A phenylalanine sits in a loop of an adenine-specific DNA methyltransferase, offering its aromatic ring to any binder that settles beside it. It belongs to a largely hydrophobic site with a polar border, and that site was the target for a ranked series of variants of an 88-residue helical minibinder. Every structure and binding effect described here was computed, and none was measured.

Target sequence: MKYDIIYADPPWAYRQKGRGAAENHYPVMTTDELIRLPIRDIASDKAICFMWATFPNYMEAVRLMQAWGFEYKTAAFIWVKKYPKSDAHVVGMGAYTRANAEPLLIGISKATRAKQQVISRSIRQIVETNEPEVVEAPKEQHSKKPAIFRNKITELLGDVSRIELFARQRFPGWHAWGNEVESDIILPVQIG

Starting binder: SDKAQIFAIIIFTKVIGMVLSDDPEERKELNKQADEALKALEEEAEKMGDKKMQQFIKEYKELMKLIDKLPKEEFMEKALNLFQKVLL

The predicted pose of the binder on its target:
Amino acid sequence: MKYDIIYADPPWAYRQKGRGAAENHYPVMTTDELIRLPIRDIASDKAICFMWATFPNYMEAVRLMQAWGFEYKTAAFIWVKKYPKSDAHVVGMGAYTRANAEPLLIGISKATRAKQQVISRSIRQIVETNEPEVVEAPKEQHSKKPAIFRNKITELLGDVSRIELFARQRFPGWHAWGNEVESDIILPVQIG
Amino acid sequence: SDKAQIFAIIIFTKVIGMVLSDDPEERKELNKQADEALKALEEEAEKMGDKKMQQFIKEYKELMKLIDKLPKEEFMEKALNLFQKVLL
């Protein structure tokens, strides 16, 4: 099955700060392991990739979508995290300052240009204006991204085949692949 | 501020696009958009009296003089180091 929408929140390798981190070590994929995922096998020739990044891993996200066969274009959305009303003091108070915004990047399948396919009007408007939509939404538990972005994506592209990679839960209308859900597809993780 | 951070992220997305693009017209448009976001950042930083962001803007303008003079990898390293001062 080929998907027109690839939506991903990759489990970026990250270092645990502070102590006790050894016991909190999570199974994350390296960039090389992420790059080896055979995303081309599940992406249609007109597929659009939406990939979450943070500022520290922004270029890793760009390189990953390029390795998956997509041409990075811009950020389609910027999620502005809303904290409980006291969190503004925490953000400003110390060595643990957190970025309060995360970009959702957009890339277009390289097959679209190579085969001279027409990009949808909604996507052309995003890439031509280069003005990301800023979305304020609450920070959710367990580092989950807000559900509203799935709705935003389907508003852009309509009822087309769509999969969430590294999914932590299933949503109506979306196929899912990940370690924390029953996956709809098999993606072999190749080890060198 | 949140608003200034958003503008800085927008500028960063345009800079990445410029570095990765081989199309002179696309690069010109991205540069125009980065300049528009920079003007908005300048206004916000002045309004809020944000000295840290004002220093970032000064350094950003100097960095952009080097975008076509340095190897892409070296330019991107300098850009990341600069932007993390206001985004981390």
């Amino acid at each position: 099955m080929k998907y027109d929408i690839i939506y991903a929140d990759p489990p970026w390798a990250y270092r645990q700060k502070g102590r006790g981190a050894a016991e909190n070590h999570y199974p994350v994929m390296t960039t090389d392991e992420l790059i080896r995922l055979p995303i081309r096998d599940i992406a249609s020739d007109k597929a659009i990739c939406f990939m979450w990044a943070t500022f520290p891993n922004y270029m890793e996200a760009v390189r990953l979508m390029q390795a998956w066969g997509f041409e990075y274009k811009t950020a389609a959305f910027i999620w502005v995290k809303k904290y409980p009303k006291s969190d503004a003091h925490v953000v400003g108070m110390g060595a643990y300052t957190r970025a309060n915004a995360e970009p959702l990047l957009i890339g277009i399948s390289k097959a679209t240009r190579a085969k001279q396919q027409v990009i949808s009007r909604s996507i052309r408007q995003i890439v031509e204006t280069n003005e990301p939509e800023v979305v304020e939404a609450p920070k959710e538990q367990h580092s989950k991204k807000p559900a509203i972005f799935r709705n935003k994506i389907t508003e852009l592209l309509g009822d087309v085949s769509r999969i969430e990679l590294f999914a932590r839960q299933r949503f109506p209308g979306w196929h899912a692949w990940g370690n924390e859900v029953e996956s709809d597809i098999i993606l072999p993780v190749q080890i060198g | 501020s949140d608003k200034a951070q958003i503008f800085a992220i927008i500028i960063f997305t345009k800079v990445i696009g410029m570095v990765l693009s081989d199309d002179p017209e696309e690069r010109k448009e991205l540069n125009k958009q980065a300049d528009e976001a920079l003007k908005a950042l300048e206004e916000e930083a002045e309004k809020m009296g944000d000295k840290k962001m004002q220093q970032f803007i000064k350094e950003y303008k100097e960095l952009m003089k080097l975008i076509d003079k340095l190897p892409k990898e070296e330019f991107m390293e300098k850009a990341l180091n600069l932007f993390q001062k206001v985004l981390l």

That phenylalanine, Phe55, met the binder's Phe12 and Leu87. The binder's first helix also lay against target Tyr58, Met59, Tyr72 and Ile78, while its second made polar contacts with target Lys73, Thr129 and Asn130. Each candidate was made from and compared with the reference, meaning the best design so far.

The candidate with aspartate in place of Ile16 and methionine in place of Leu80 showed far poorer predicted binding. Ile16, in the first helix, had nestled among target Tyr58, Met59 and Tyr72, whereas Leu80, in the fourth, only grazed target Phe55. The mutant could not be placed reliably on the target. Burying a charge in a hydrophobic patch is the likelier cause, though the mutations were not tested separately.

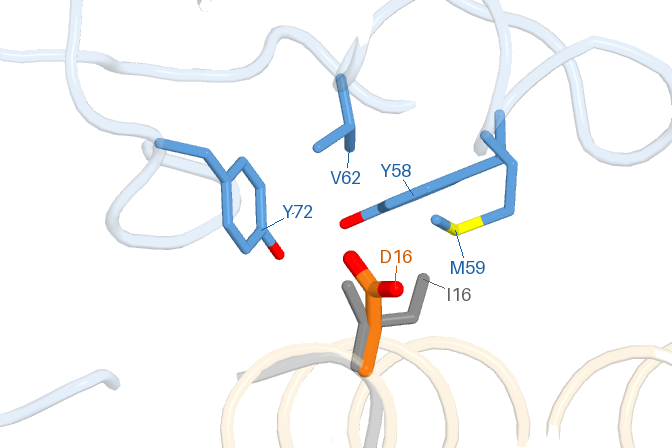
Aspartate in place of Ile16, laid onto the earlier pose, with the old side chain gray, the new one orange, and target Tyr58, Met59, Val62 and Tyr72 blue. Each close-up shows one of several predicted models, with close polar atoms joined by dashes; the text follows the consensus of the predictions, so the two can differ.

Lysine in place of Leu20 seemed unfavorable to predicted binding. The leucine, further along the first helix, had rested against target Tyr72, but the lysine merely brushed target Val62 and Gln66. Binder Leu80 picked up a contact with target Met59, apparently too little to make up for trading a hydrophobic side chain for a charged one.

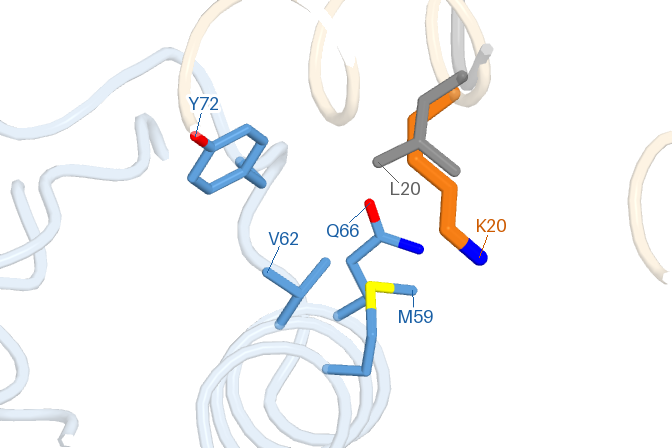
Lysine in place of Leu20, with target Met59, Val62, Gln66 and Tyr72.

Giving the reference tyrosine in place of Thr13 and methionine in place of Phe83 loosened its modelled grip. Thr13 had touched target Tyr58 from the first helix; the tyrosine hydrogen-bonded to that residue and also reached target Ala75, Ile78 and Pro132. In the fourth helix, Met83 met target Phe55, where Phe83 had lacked a steady partner. But the binder shifted, and although its Lys14 gained a salt bridge to target Glu131, its Ile10, Phe12 and Ile16 all lost packing. The bulky ring may have won its contacts at its neighbors' expense.

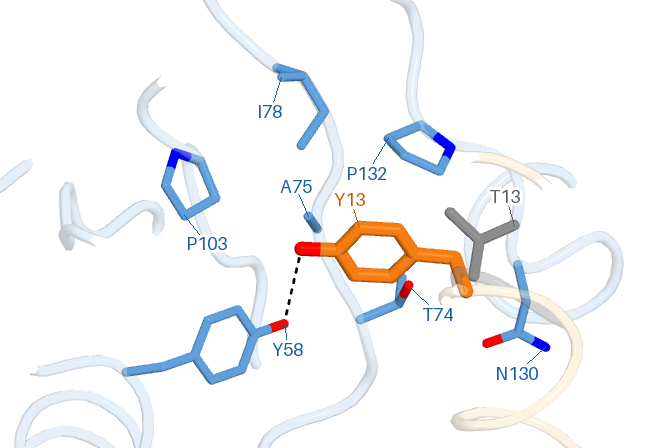
Tyrosine in place of Thr13, with the old binder laid onto the new pose, near target Tyr58, Ala75, Ile78 and Pro132.

Introducing leucine in place of Phe12 and serine in place of Gln33 brought no real shift in predicted binding. Leu12 kept the first helix's contact with target Phe55 but no longer reached target Tyr58. On the second helix, Ser33 gave up the glutamine's hydrogen bonds to target Thr129 and Asn130 and only skimmed target Glu131. The pose moved, bringing binder Leu20 against target Met59, yet the contacts do not explain why the losses cost so little. Neither mutation was kept.

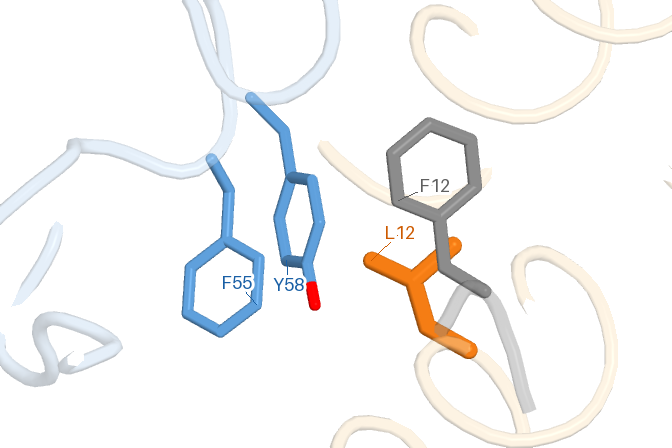
Leucine in place of Phe12, with target Phe55 and Tyr58.

For valine in place of Ile9, the computed change in binding was essentially nil. This first-helix residue still lay against target Ile78 and now touched target Phe55 too. Both side chains are branched and hydrophobic, which probably made them interchangeable here. The reference kept its isoleucine.

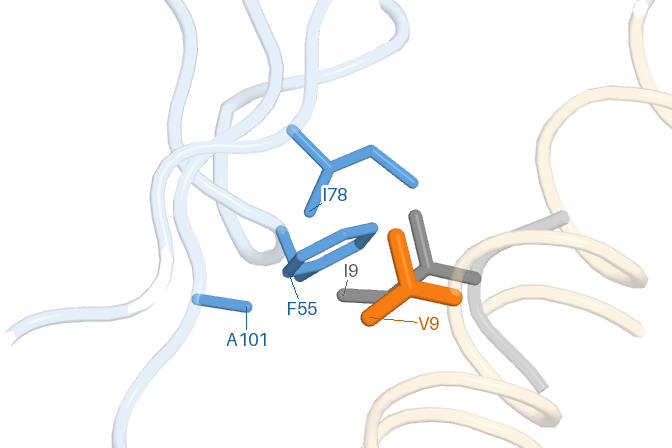
Valine in place of Ile9, with target Phe55, Ile78 and Ala101.

With tryptophan in place of Ile16, predicted affinity sank below that of the reference. The tryptophan held on to target Tyr58 and Met59 and reached Val62, but it lost the isoleucine's contact with target Tyr72. Being hydrophobic was seemingly not enough, and a compact side chain may fit this patch better than a broad, flat ring system.

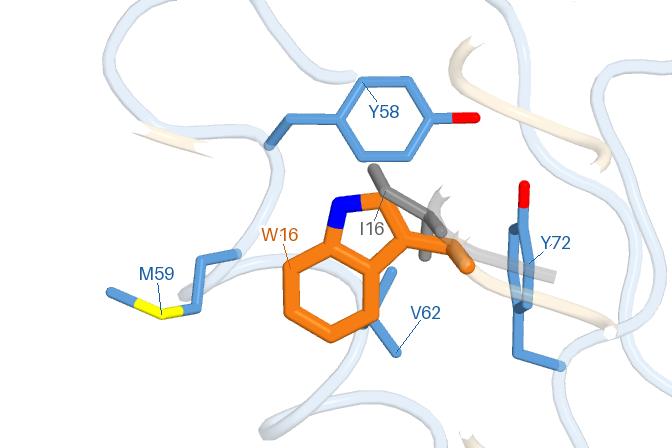
Tryptophan in place of Ile16, with target Tyr58, Met59, Val62 and Tyr72.

The candidate with glutamate in place of Asp2 and leucine in place of Ala40 showed about the same predicted binding. Asp2, at the start of the first helix, had made no lasting contact. The longer glutamate touched target Val80 and formed a salt bridge with target Lys82, but it also approached the like-charged target Glu136, perhaps cancelling the benefit. Position 40, in the second helix, had no steady target partner either way. Both mutations were left behind.

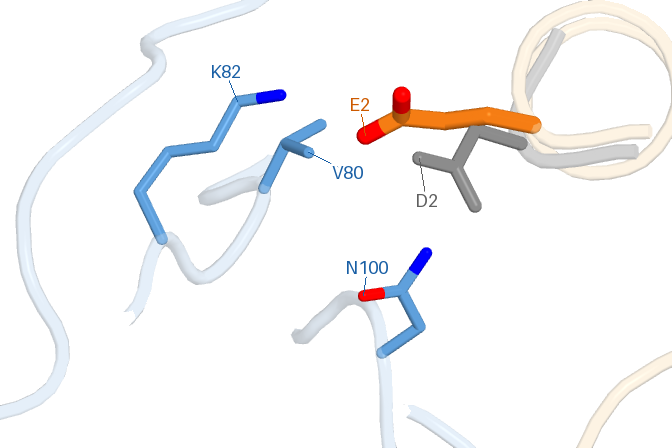
Glutamate in place of Asp2, with target Val80, Lys82 and Asn100.

Leucine in place of Phe7 appeared favorable to binding in the predictions, and this candidate became the reference. Neither side chain made steady contact with the target. Elsewhere on the same first helix, however, Ile9 gained packing against target Ala101, and Thr13 gained a backbone hydrogen bond to target Tyr72. The smaller residue may have let the helix seat itself better, an indirect effect that the contacts can only suggest.

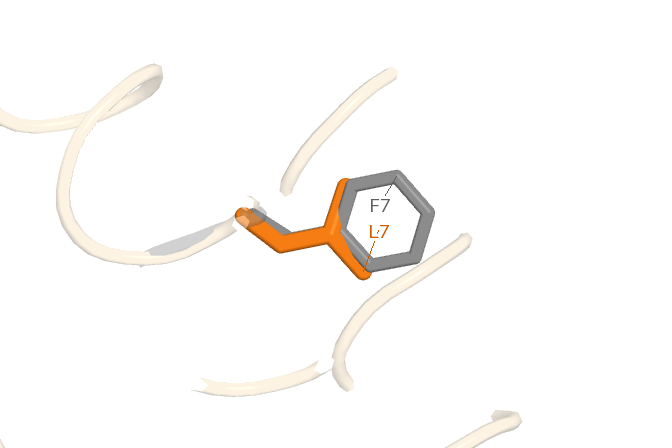
Leucine in place of Phe7, with no target residue close enough to be drawn.

Putting threonine in place of Gln33 weakened the new reference's predicted hold. The glutamine had hydrogen-bonded to the backbone of target Thr129 and to target Asn130, while threonine scarcely reached target Thr129 and Glu131. Binder Lys14 gained a salt bridge to that glutamate, but binder Ile9 lost target Ala101. Lost hydrogen bonds are a plausible cause, though serine had been tolerated here alongside another mutation and in a shifted pose.

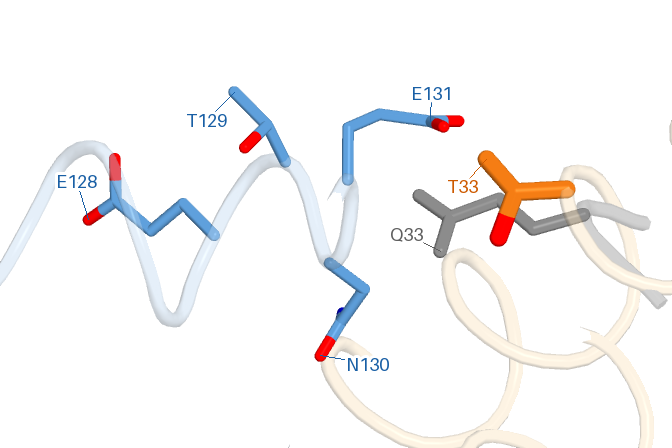
Threonine in place of Gln33, with target Glu128, Thr129, Asn130 and Glu131.

Introducing methionine in place of Leu20 brought a decline in computed binding. The methionine preserved the contact with target Tyr72 and added target Val62, while binder Ile9 again slipped off target Ala101. The local contacts do not account for the decline; perhaps the less flexible leucine held the helix in a better position.

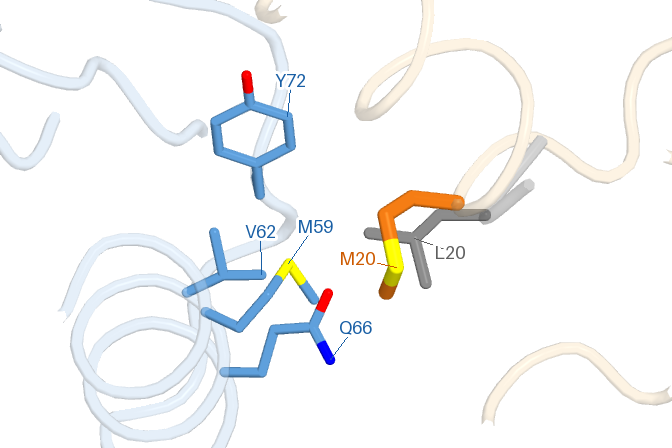
Methionine in place of Leu20, with target Met59, Val62, Gln66 and Tyr72.

For glutamate in place of Gln33 together with serine in place of Gln84, the predicted change in binding was a decrease. Position 84, in the fourth helix, touched target Phe55 before and after. Glu33 lost the glutamine's hydrogen bonds and made only glancing contact with target Glu128, Thr129 and Asn130. A charged glutamate has glutamine's length but cannot donate a hydrogen bond, and it probably suits this acidic stretch poorly.

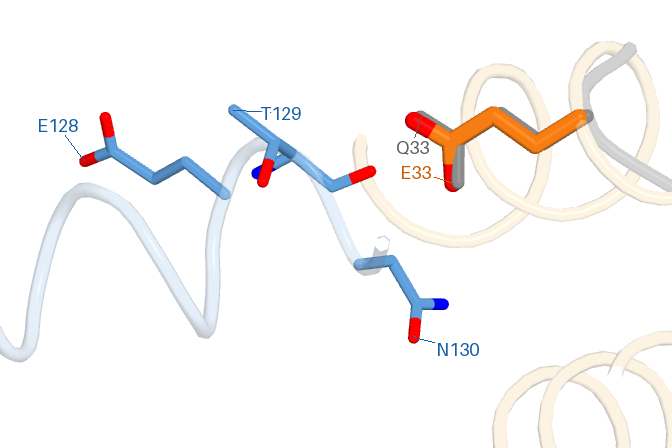
Glutamate in place of Gln33, with target Glu128, Thr129 and Asn130.

With tyrosine in place of Leu80 and serine in place of Gln84, predicted affinity rose above that of the reference, and both mutations were carried forward. Leu80 had by now been resting on target Phe55; the tyrosine covered target Pro56 as well, while Ser84 largely withdrew from Phe55. Binder Thr13 gained target Ala75 and binder Lys14 hydrogen-bonded to target Thr74, although binder Ile9 lost target Ile78. Aromatic rings pack well against proline, which makes the tyrosine an appealing explanation, but it was never tested without the serine.

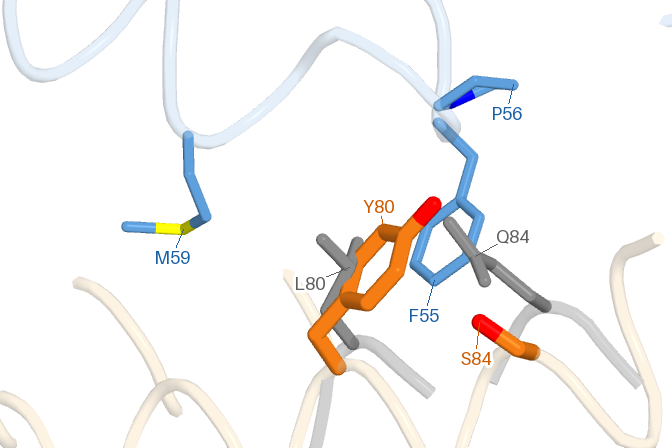
Tyrosine in place of Leu80 and serine in place of Gln84, with target Phe55, Pro56 and Met59.

The candidate with leucine in place of Gln33 and isoleucine in place of Leu88 showed poorer modelled binding. In the updated reference, Gln33 hydrogen-bonded to the backbone of target Glu128, which a leucine side chain cannot do; Leu33 just brushed target Thr129. At the binder's tail, Leu88 had lain against target Phe55 and Pro56, whereas isoleucine only grazed target Arg98. Either loss could have been responsible.

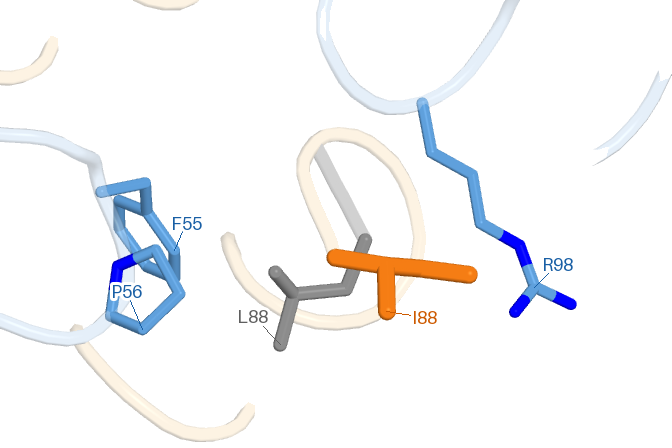
Isoleucine in place of Leu88, with target Phe55, Pro56 and Arg98.

Asparagine in place of Asp2, combined with aspartate in place of Glu25, seemed inconsequential for predicted binding, so the reference stood. Asp2 had come to touch target Ala99, a contact the asparagine dropped, and position 25 in the second helix had no steady partner in either form. Binder Tyr80 gained a hydrogen bond to the backbone of target Pro56, while binder Ile16 lost target Tyr58. Both mutated positions were probably peripheral.

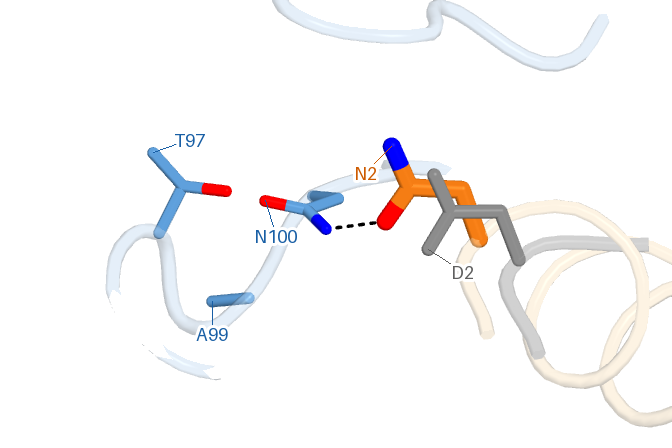
Asparagine in place of Asp2, with target Thr97, Ala99 and Asn100.

Giving the reference asparagine in place of Ile10 and phenylalanine in place of Leu88 greatly loosened its predicted grip. Ile10 had spanned target Ile78 and Pro132 from the first helix, and asparagine kept only the proline. Phe88 retained target Phe55 but not Pro56. Binder Ile9 traded target Ala101 for Ile78, and binder Thr13 lost its hold on target Tyr72 and Ala75. A polar residue in a hydrophobic seat may have unsettled the helix, though the tail mutation could share the blame.

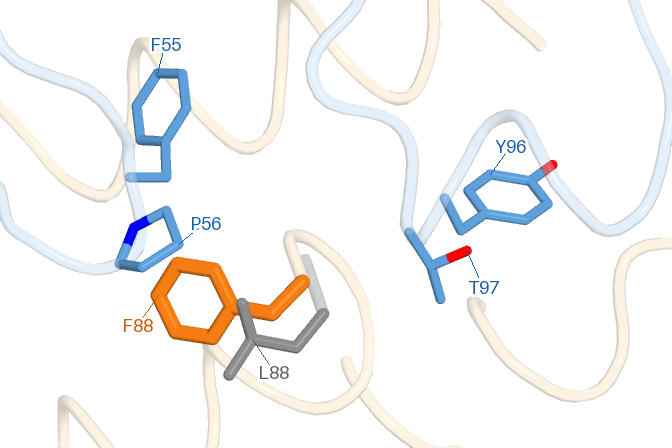
Phenylalanine in place of Leu88, with target Phe55, Pro56, Tyr96 and Thr97.

Introducing alanine in place of Leu88 brought a drop in expected binding. The packing against target Phe55 and Pro56 gave way to a faint touch on target Arg98, and binder Lys14 lost its hydrogen bond to target Thr74. A methyl group was presumably too small to cover the loop. Even the terminal residue of a chain can matter.

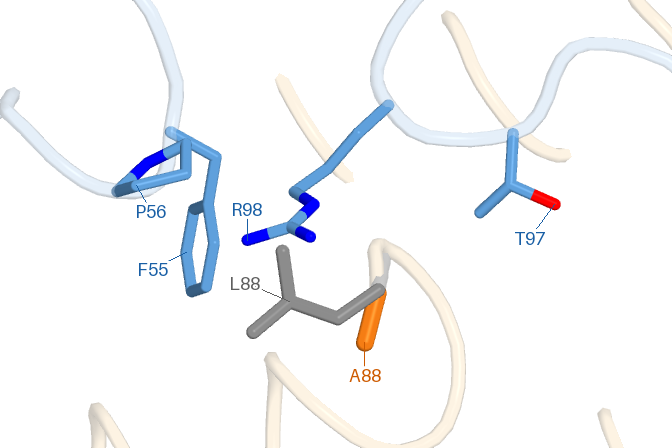
Alanine in place of Leu88, with target Phe55, Pro56, Thr97 and Arg98.

For lysine in place of Leu20 together with isoleucine in place of Leu87, the computed change in binding was a large decrease. Lys20 still touched target Tyr72, and Ile87, in the fourth helix, still touched target Phe55. However, binder Ile9 and Thr13 lost target Ala101 and Ala75, respectively. The lysine had already been unfavorable alone and probably contributed, but the contacts do not explain the size of the fall.

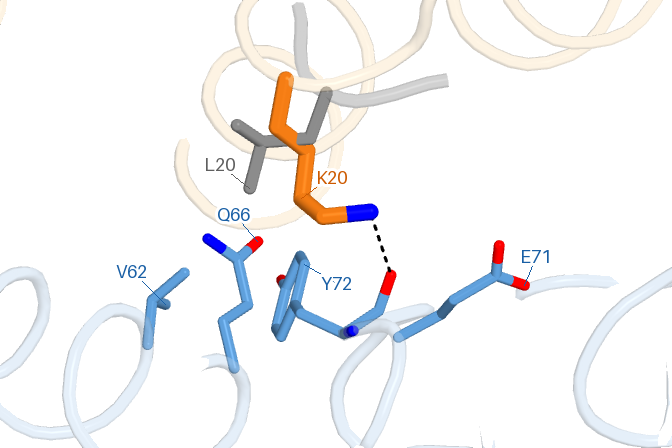
Lysine in place of Leu20, with target Val62, Gln66, Glu71 and Tyr72.

The best design overall carried leucine in place of Phe7, tyrosine in place of Leu80 and serine in place of Gln84. Its predicted binding was far better than that of the starting binder, and its interface was modelled with confidence.

Final binder: SDKAQILAIIIFTKVIGMVLSDDPEERKELNKQADEALKALEEEAEKMGDKKMQQFIKEYKELMKLIDKLPKEEFMEKAYNLFSKVLL

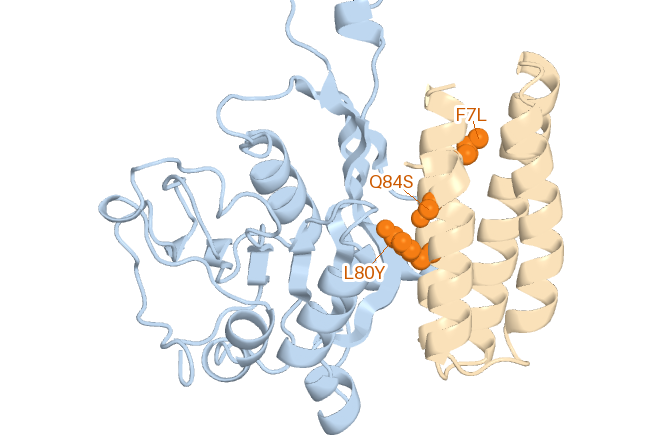
The whole final complex, with the target pale blue, the binder pale orange, and the mutated binder side chains Leu7, Tyr80 and Ser84 as orange spheres.

Against this target, the predictions favored a first helix with a closely fitting hydrophobic face. Binder Ile16 belonged among target Tyr58, Met59 and Tyr72, binder Leu20 against target Tyr72, and, on less direct evidence, binder Ile10 against target Ile78 and Pro132. Leucine was preferred to phenylalanine at position 7, off the contact surface, while position 9 accepted valine and position 2 tolerated other polar residues. Around target Phe55 and Pro56, the favored arrangement was an aromatic and aliphatic cover from the binder: Tyr80 paired with a small Ser84, alongside Phe83, Leu87 and Leu88. At the polar border, binder Gln33 offered a long, neutral side chain able to hydrogen-bond to the target backbone.

The predictions argued against charge at binder positions 16 and 20, tryptophan at 16, methionine at 20, threonine at 33 and alanine at 88. Paired mutations also cast doubt on a polar residue at 10, a large ring at 13, and an acidic or hydrophobic residue at 33. Side chains that matched the site's shape and left their neighbors seated generally fared better than those that simply reached further.